# Substitutions in a nanobody designed against a Bacillaceae acyl-carrier protein

Target, an acyl-carrier protein from Bacillaceae: MAVVIKEAIFTIFAEVLELEENEITFDFSKEEHSEWDSVNSLRLFTNIEEELDVRLDMNAFMNAATIREVVALVEAQQA

Starting nanobody, numbered sequentially along the chain: QVQLQESGGGLVQAGGSLRLSCAASGRPLSDFTVGWFRQAPGKEREFVAAVSWSDGSTYNADSVKGRFTISRDNAKNTVSLQMNSLKPEDTAVYYCAAIRRDRELGIIEEYWGQGTQVTVSS

This is the structural model for those sequences.
């Protein structure tokens, strides 16, 4: 049962931010995308933990600047 | 159904302290990630602090680190924000929000209070 963490996180980001999945990339960043604001950051945190059944360090997550960093955090919890 | 009610706002002089409380009815707040947000006139809503449903870990925005402490009281079903060393720039309406994903129903649950005014005079 292989779950591609990247694909799951992209889907969650698209859903929470109300964007199309083709707008979501590893380099998607808070600095360049106002959709990824502080309210949405809390929504993303909660949805990622619940959907992927992982436990993330909230400080690390809230300081992540790109989706690549978020994927790395999730992968580290499953290693 | 969850209803959130903030309390504890008011007028305080700079350097003072206030303690905000977010009380919930219907469901335990321990099931939710709970956050405090604030919005000053003419500004975007700003994240202040949050406590995680999963392990109770907390995060504070840089602008309030060292001054504000979020805490959860499961027996009273409340989340509180202790605000010390208040500054005029902390003046805002403060909101609590409770967020979770219901995996069985496949929905996102999100509840907001109506807000409480905090005014810090110089």
């Amino acid at each position: 049962m292989a779950v591609v963490i990247k694909e799951a996180i992209f889907t969650i980001f698209a859903e929470v931010l109300e964007l199309e999945e083709n707008e979501i990339t590893f380099d998607f960043s808070k600095e360049e995308h106002s959709e990824w604001d502080s309210v949405n950051s809390l929504r993303l945190f909660t949805n990622i933990e619940e959907e992927l059944d992982v436990r993330l360090d909230m400080n690390a997550f809230m300081n992540a600047a790109t989706i690549r960093e978020v994927v790395a955090l999730v992968e580290a919890q499953q290693a | 159904q969850v209803q959130l009610q903030e309390s504890g706002g008011g007028l305080v002089q700079a350097g003072g302290s206030l303690r905000l409380s977010c009380a919930a009815s219907g469901r335990p707040l321990s099931d939710f990630t709970v956050g405090w947000f604030r919005q000053a006139p003419g500004k975007e809503r700003e994240f202040v602090a949050a406590v995680s449903w999963s392990d109770g870990s907390t995060y504070n925005a840089d602008s309030v680190k060292g001054r504000f402490t979020i805490s959860r009281d499961n027996a009273k079903n409340t989340v509180s924000l202790q605000m010390n060393s208040l500054k005029p720039e902390d003046t805002a309406v403060y909101y609590c929000a409770a967020i979770r994903r219901d995996r069985e129903l496949g929905i996102i649950e999100e509840y907001w209070g109506q807000g409480t005014q905090v005014t810090v005079s110089s």

All structures and binding outcomes described here were computed rather than measured.

## R100G

R100G made predicted binding stronger and was carried into the parent, the best design so far. In CDR3, arginine and glycine alike only grazed target T46, and binder R103 lost its hydrogen bond to the backbone of target E50. The contacts did not explain the gain, although glycine may have let the loop settle more easily.

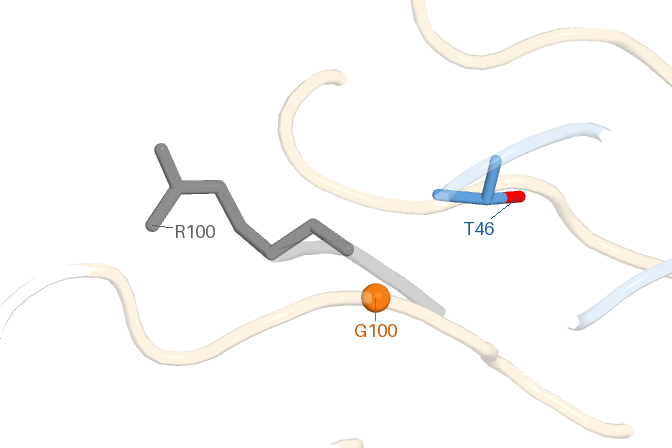
R100G near target T46, with the old side chain in gray, the new one in orange and target residues in blue. Each close-up shows one of several predicted models, with close polar atoms joined by dashes; only those that persist from model to model count as bonds in the text.

## L105P+I108S

With the parent as the baseline, L105P+I108S raised predicted affinity, and both CDR3 substitutions were kept. L105 had made no stable contact, and proline just brushed target E15. I108 had lain against target V16, R43 and N47, whereas serine met only R43. Binder R101 lost its links to target N47 and E51, but the backbone of binder D102 gained a hydrogen bond to N47, suggesting a reseated loop.

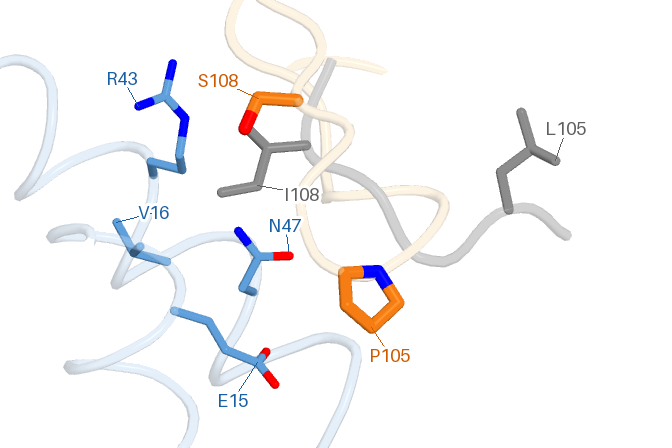
L105P+I108S with target E15, V16, R43 and N47.

## A50W+V51M+S57L

For A50W+V51M+S57L, modelled binding got far worse. In CDR2, A50 had rested on target L42 and M58; tryptophan also reached S41, F45 and M62. M51 remained peripheral, and L57 met target R55. The pose shifted and binder S52 left target F45, perhaps because the large ring did not fit the space that alanine had filled.

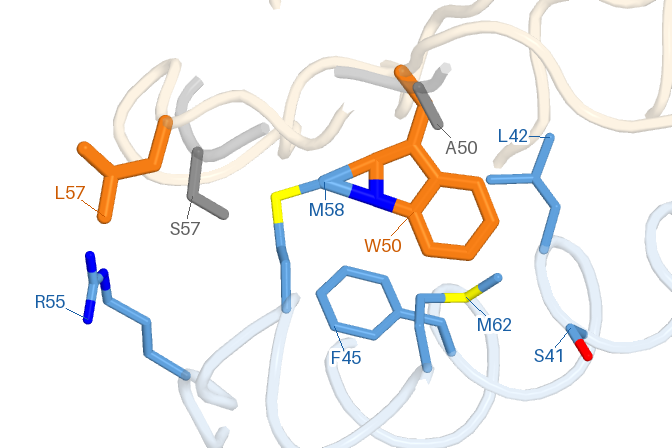
A50W and S57L with target S41, L42, F45, R55, M58 and M62.

## S57I+Y59L

Relative to the parent, S57I+Y59L weakened the predicted association. Binder position 57 still only skimmed target M58. L59 preserved tyrosine's packing on target M58, N59 and M62 but could not replace its hydrogen bond to N63. Binder F47 and A50 also lost contacts, so the hydrophobic core of the interface may have loosened.

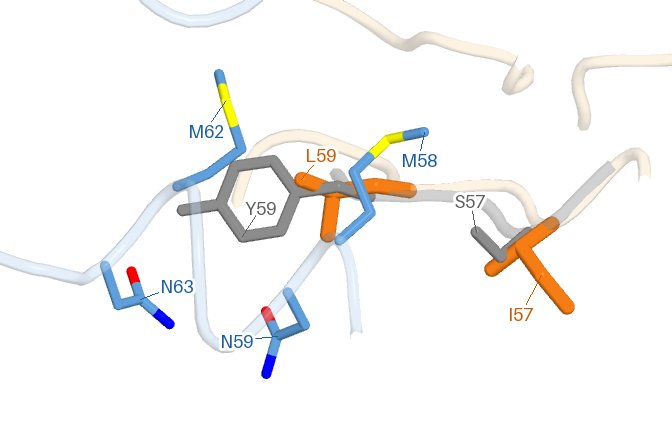
S57I+Y59L with target M58, N59, M62 and N63.

## S52D+Y59W+R101G

S52D+Y59W+R101G produced much weaker predicted binding. D52 retained serine's contacts with target F45 and M58 but brought a negative charge near E49, a plausible penalty. W59 hydrogen-bonded to target N59 instead of N63, and G101 replaced arginine's packing on target E50 with a backbone hydrogen bond. Binder D102 lost its bond to target N47.

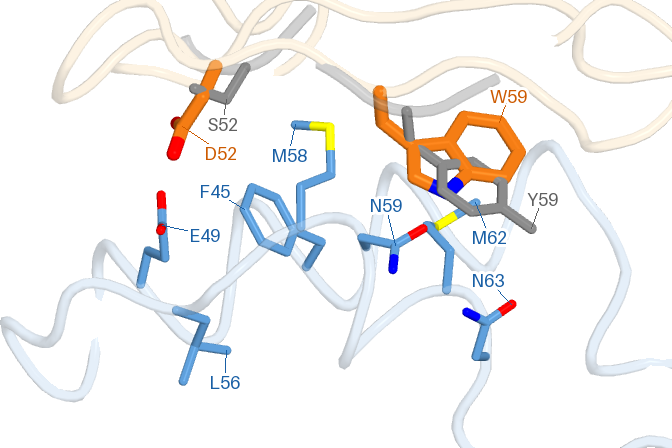
S52D and Y59W with target F45, E49, M58, N59, M62 and N63.

## S57V+R101N+D102Y

When S57V+R101N+D102Y was introduced, predicted binding declined sharply. V57 remained marginal, and N101 added a hydrogen bond to the existing contact with target E50. Y102, however, made no lasting contact, whereas aspartate had lain against target N47 and bonded to it through the backbone. Losing this anchor was the most visible cost, although its effect was not isolated.

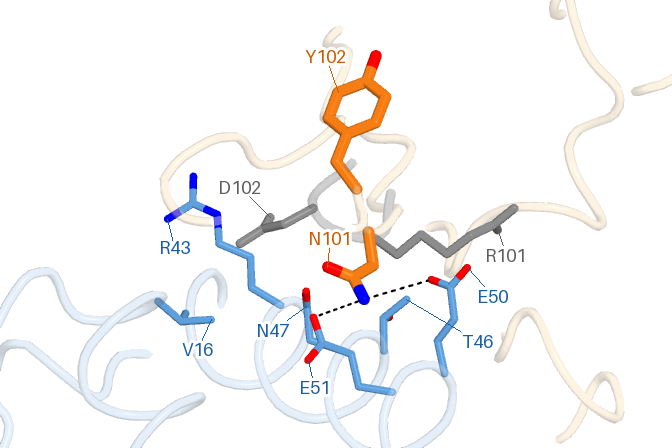
R101N and D102Y with target R43, T46, N47 and E50.

## E110D

E110D made predicted binding weaker. The shorter CDR3 side chain kept the salt bridge to target R43, and binder R103 gained contacts with target E50 and E51. The contacts therefore gave no clear reason for the decline.

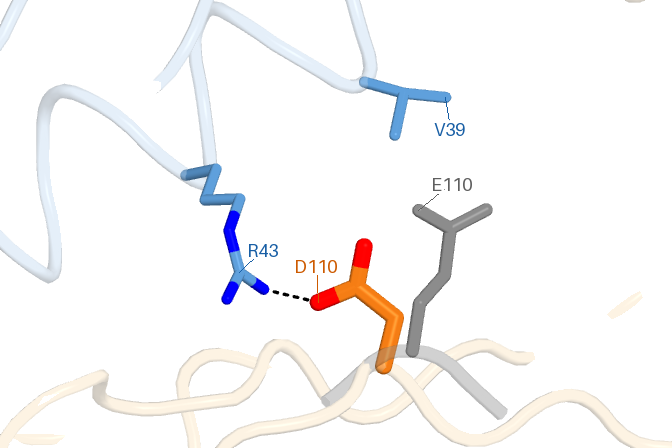
E110D with target V39 and R43.

## W53D

Against the parent, W53D lowered predicted affinity. The CDR2 tryptophan had covered target T46, E49 and E50 and hydrogen-bonded to E49. Aspartate gave up these contacts and set a like charge beside E49, probably a poor match for this acidic patch. The hydrogen bonds from binder T33 to target T46 and from binder D102 to target N47 also disappeared.

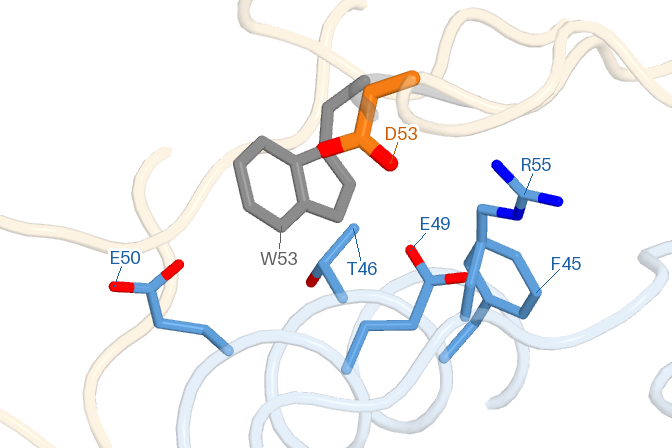
W53D with target T46, E49 and E50.

## S54D

With S54D, modelled binding got worse. In CDR2, serine had hydrogen-bonded to target E49 and touched R55. Aspartate did neither, and presumably repelled the carboxylate that the hydroxyl had engaged.

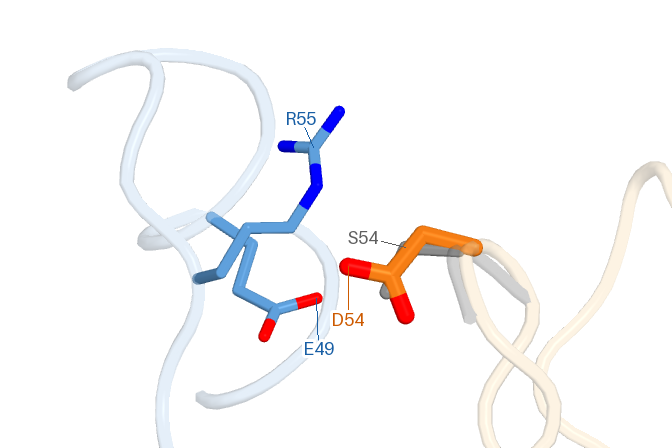
S54D with target E49 and R55.

## S54H

S54H weakened the predicted association relative to the parent. Histidine packed and hydrogen-bonded against target R55 but lost the bond to E49, while binder E104 approached the like-charged target E50. Both replacements for S54 thus forfeited the E49 bond, suggesting that the small hydroxyl suited this site.

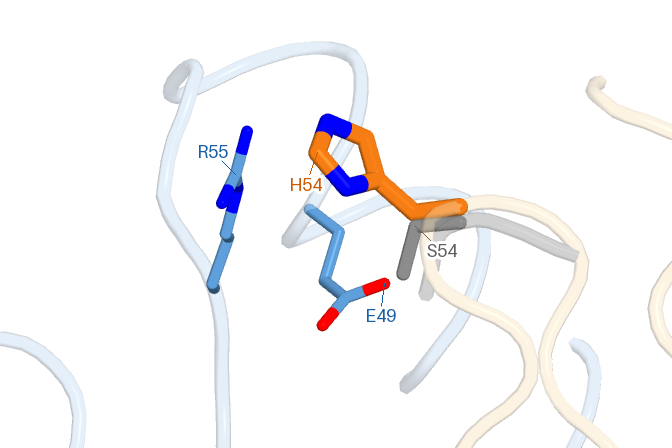
S54H with target E49 and R55.

## G100R

The reversion G100R produced far weaker predicted binding. Glycine had only grazed target T46 and N47. Arginine formed a salt bridge with target E50, but binder D102 lost its backbone bond to N47. Arginine had now fared worse than glycine in two backgrounds, suggesting that it disfavored a useful CDR3 conformation.

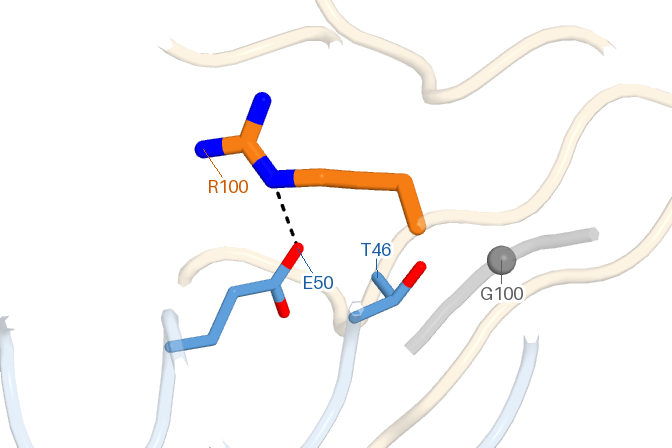
G100R with target T46 and E50.

## W53G+Y59H+G100D

When W53G+Y59H+G100D was introduced, predicted binding improved, and this variant became the parent. G53 abandoned tryptophan's contacts with target T46, E49 and E50 without adding a charge. H59 kept tyrosine's packing and hydrogen-bonded to target N59 rather than N63, while D100 barely reached target T46.

Binder S57 now touched target D57 and bonded to the backbone of M58, although binder D55 came near the like charge of D57. That bond and that charge pairing had also appeared with W53D, so removing the ring may have let CDR2 resettle. No single substitution could be credited with the gain.

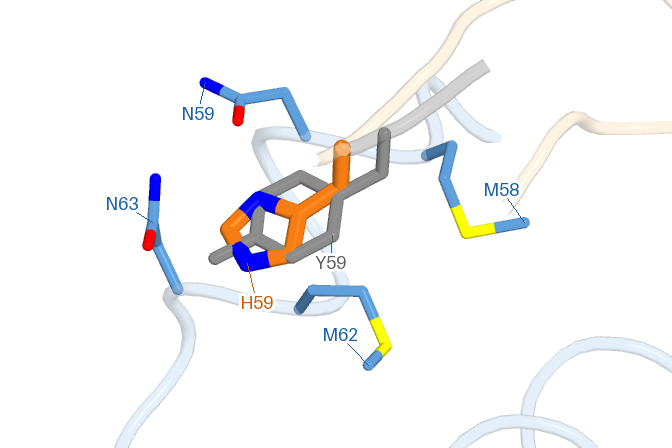
Y59H with target M58, N59, M62 and N63.

## I99V+R101F

I99V+R101F made predicted binding about the same, and the parent was retained. V99 preserved isoleucine's contacts with target L42 and R43, while F101 added target T46 to arginine's contacts with N47 and E50. Unless the effects cancelled, position 101 did not need a positive charge.

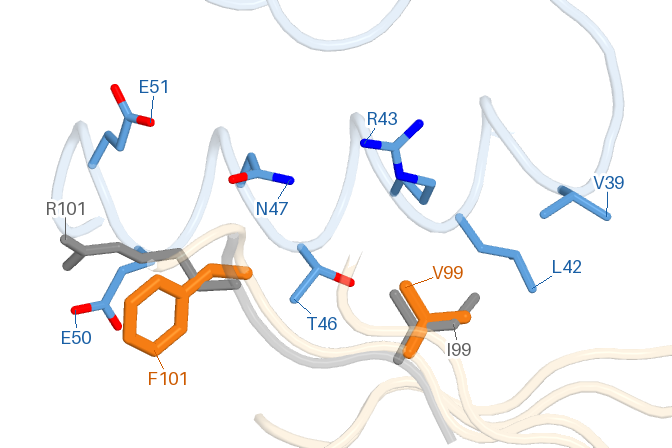
I99V+R101F with target L42, R43, T46, N47 and E50.

## H59I+R101F+E110W

Compared with the parent, H59I+R101F+E110W greatly lowered predicted affinity. The complex could not be modelled reliably, so the new contacts were unknown. Isoleucine could not supply histidine's hydrogen bond to target N59, and tryptophan added bulk where E110 by now only skimmed target V39 and R43. As R101F had been tolerated alongside I99V, these two seemed the likelier causes.

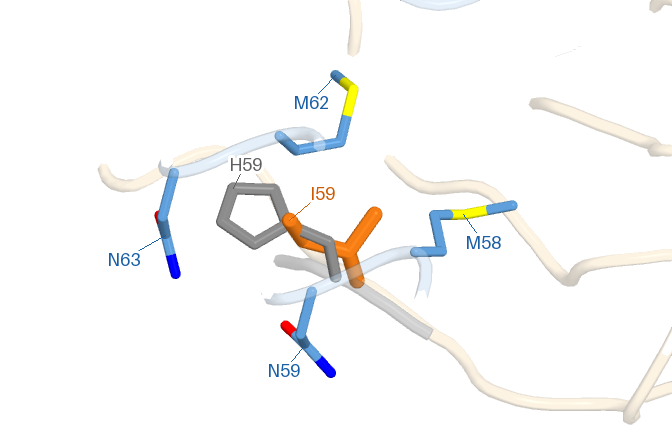
H59I with target M58, N59, M62 and N63.

## S52K+S108K

In the case of S52K+S108K, modelled binding got much worse. K52 kept serine's contacts with target F45 and M58 and formed a salt bridge with E49, but binder S54 lost its own bond to E49. K108 still touched target R43, now with a like charge. Repulsion there and crowding in CDR2 may have outweighed the new ion pair.

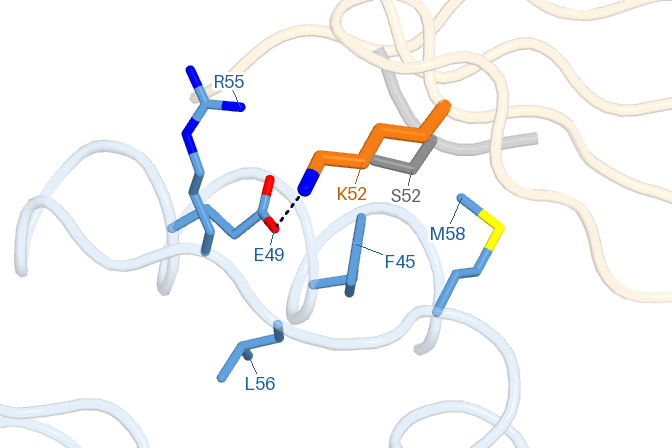
S52K with target F45, E49 and M58.

## T33N+D55S+I99V

T33N+D55S+I99V greatly weakened the predicted association. In CDR1, N33 retained threonine's contact with target L42 and its bond to T46, and also reached F45. S55 removed the like charge near target D57, and V99 added a contact with T46. However, binder F37 and A50 both left target L42, and binder R101 left E50. Disturbed packing around L42 offered a possible explanation.

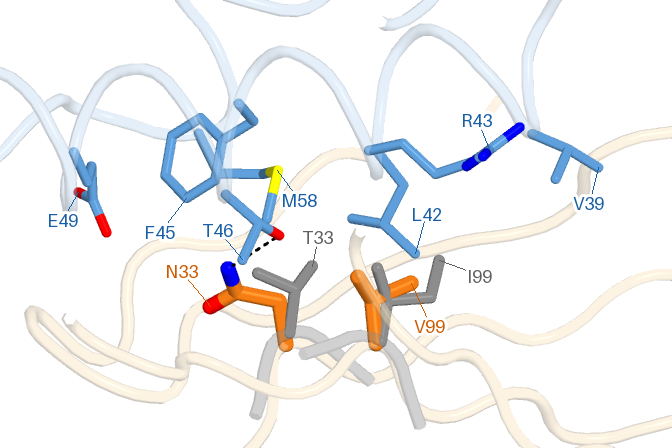
T33N and I99V with target L42, R43, F45 and T46.

## T58Q+R101E

T58Q+R101E produced far weaker predicted binding. Like threonine, binder Q58 hardly met target M58 and N59. E101 kept arginine's packing but placed a carboxylate near target E50 and E51, and binder D102 lost both its hold on target N47 and the salt bridge to R43 that it made in the parent. Repulsion may have displaced this stretch of CDR3.

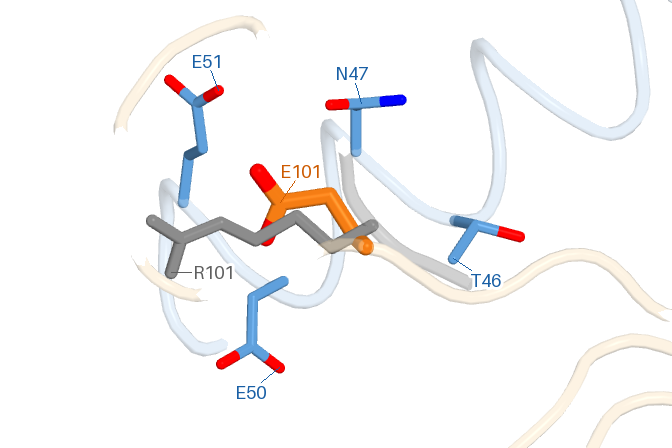
R101E with target T46, N47, E50 and E51.

## A50V+S57F+S108W

When A50V+S57F+S108W was introduced, predicted binding declined steeply, and no reliable pose emerged. All three substitutions enlarged small residues that had lain against the target: A50 on L42 and M58, S57 on D57 and M58, and S108 on R43. Crowding was plausible but could not be located.

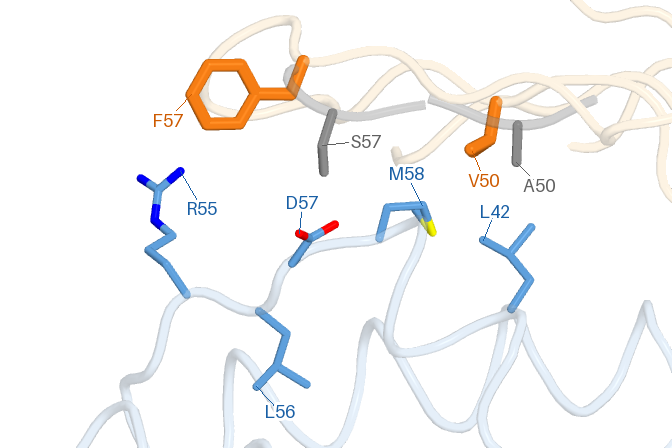
A50V and S57F with target L42, R55, L56, D57 and M58.

## S52A+I99R+D102Y

S52A+I99R+D102Y made predicted binding much weaker. A52 preserved the contacts with target F45 and M58. R99 hydrogen-bonded to target N47 but gave up isoleucine's packing on L42 and brought a like charge beside R43. Y102 merely brushed target E50, losing aspartate's links to R43 and N47. Both CDR3 substitutions thus appeared ill suited to the surface around R43.

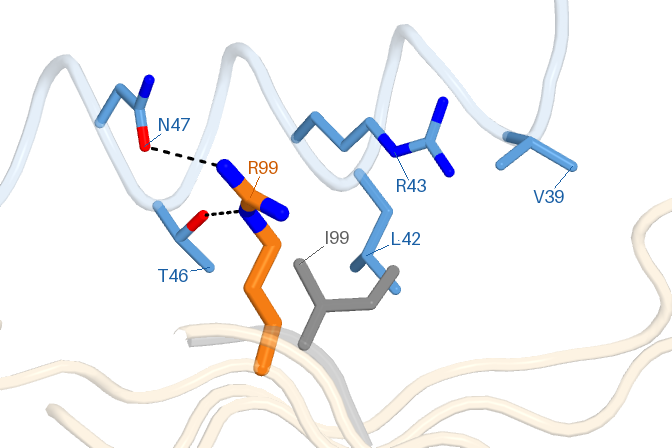
I99R with target L42, R43, T46 and N47.

## The resulting design

The best design differed from the start by W53G+Y59H+R100D+L105P+I108S. It was predicted to bind far better, and its interface was modelled with confidence.

Final sequence: QVQLQESGGGLVQAGGSLRLSCAASGRPLSDFTVGWFRQAPGKEREFVAAVSGSDGSTHNADSVKGRFTISRDNAKNTVSLQMNSLKPEDTAVYYCAAIDRDREPGISEEYWGQGTQVTVSS

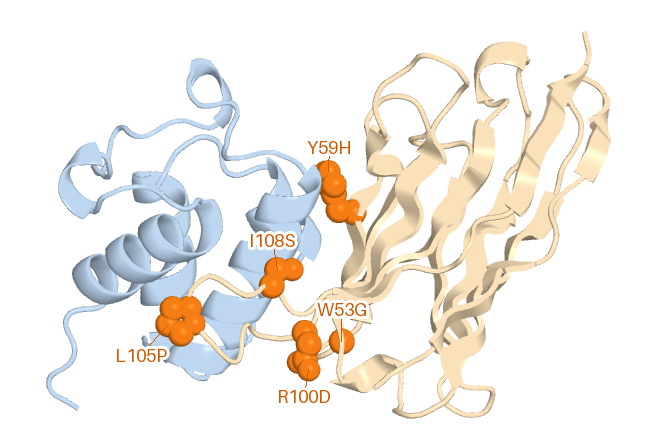
The whole final complex, with the target in pale blue, the binder in pale orange and side chains that differ from the start as orange spheres.

## What the predictions favored

The predictions favored close, uncharged packing on a largely hydrophobic target surface formed by V39, L42, F45, M58 and M62. The binder covered it with aromatic framework residues F37, F47 and W112, aliphatic I99, and small T33, A50 and S52. Valine was tolerated at 99 in one combination, whereas every variant that enlarged position 33, 50, 52 or 57 fared worse, always alongside other substitutions.

Around this core, the preferred binder residues made specific polar contacts: T33 to target T46, S54 to target E49, S57 to the backbone of target M58, and D102 to target R43 and N47. Position 59 did best with a ring able to hydrogen-bond, histidine or tyrosine. Glutamate was preferred to aspartate at 110, and the best design had small side chains at 53 and 108.

The predictions argued against acidic residues at binder positions 52, 53, 54 and 101, which faced target E49, E50 and E51, and against basic residues at 99 and 108, beside target R43, although only the cases at 53 and 54 were tested singly. Arginine at 100 was also disfavored despite its salt bridge, so a new ion pair was no assurance of stronger predicted binding when an existing hydrogen bond was lost with it.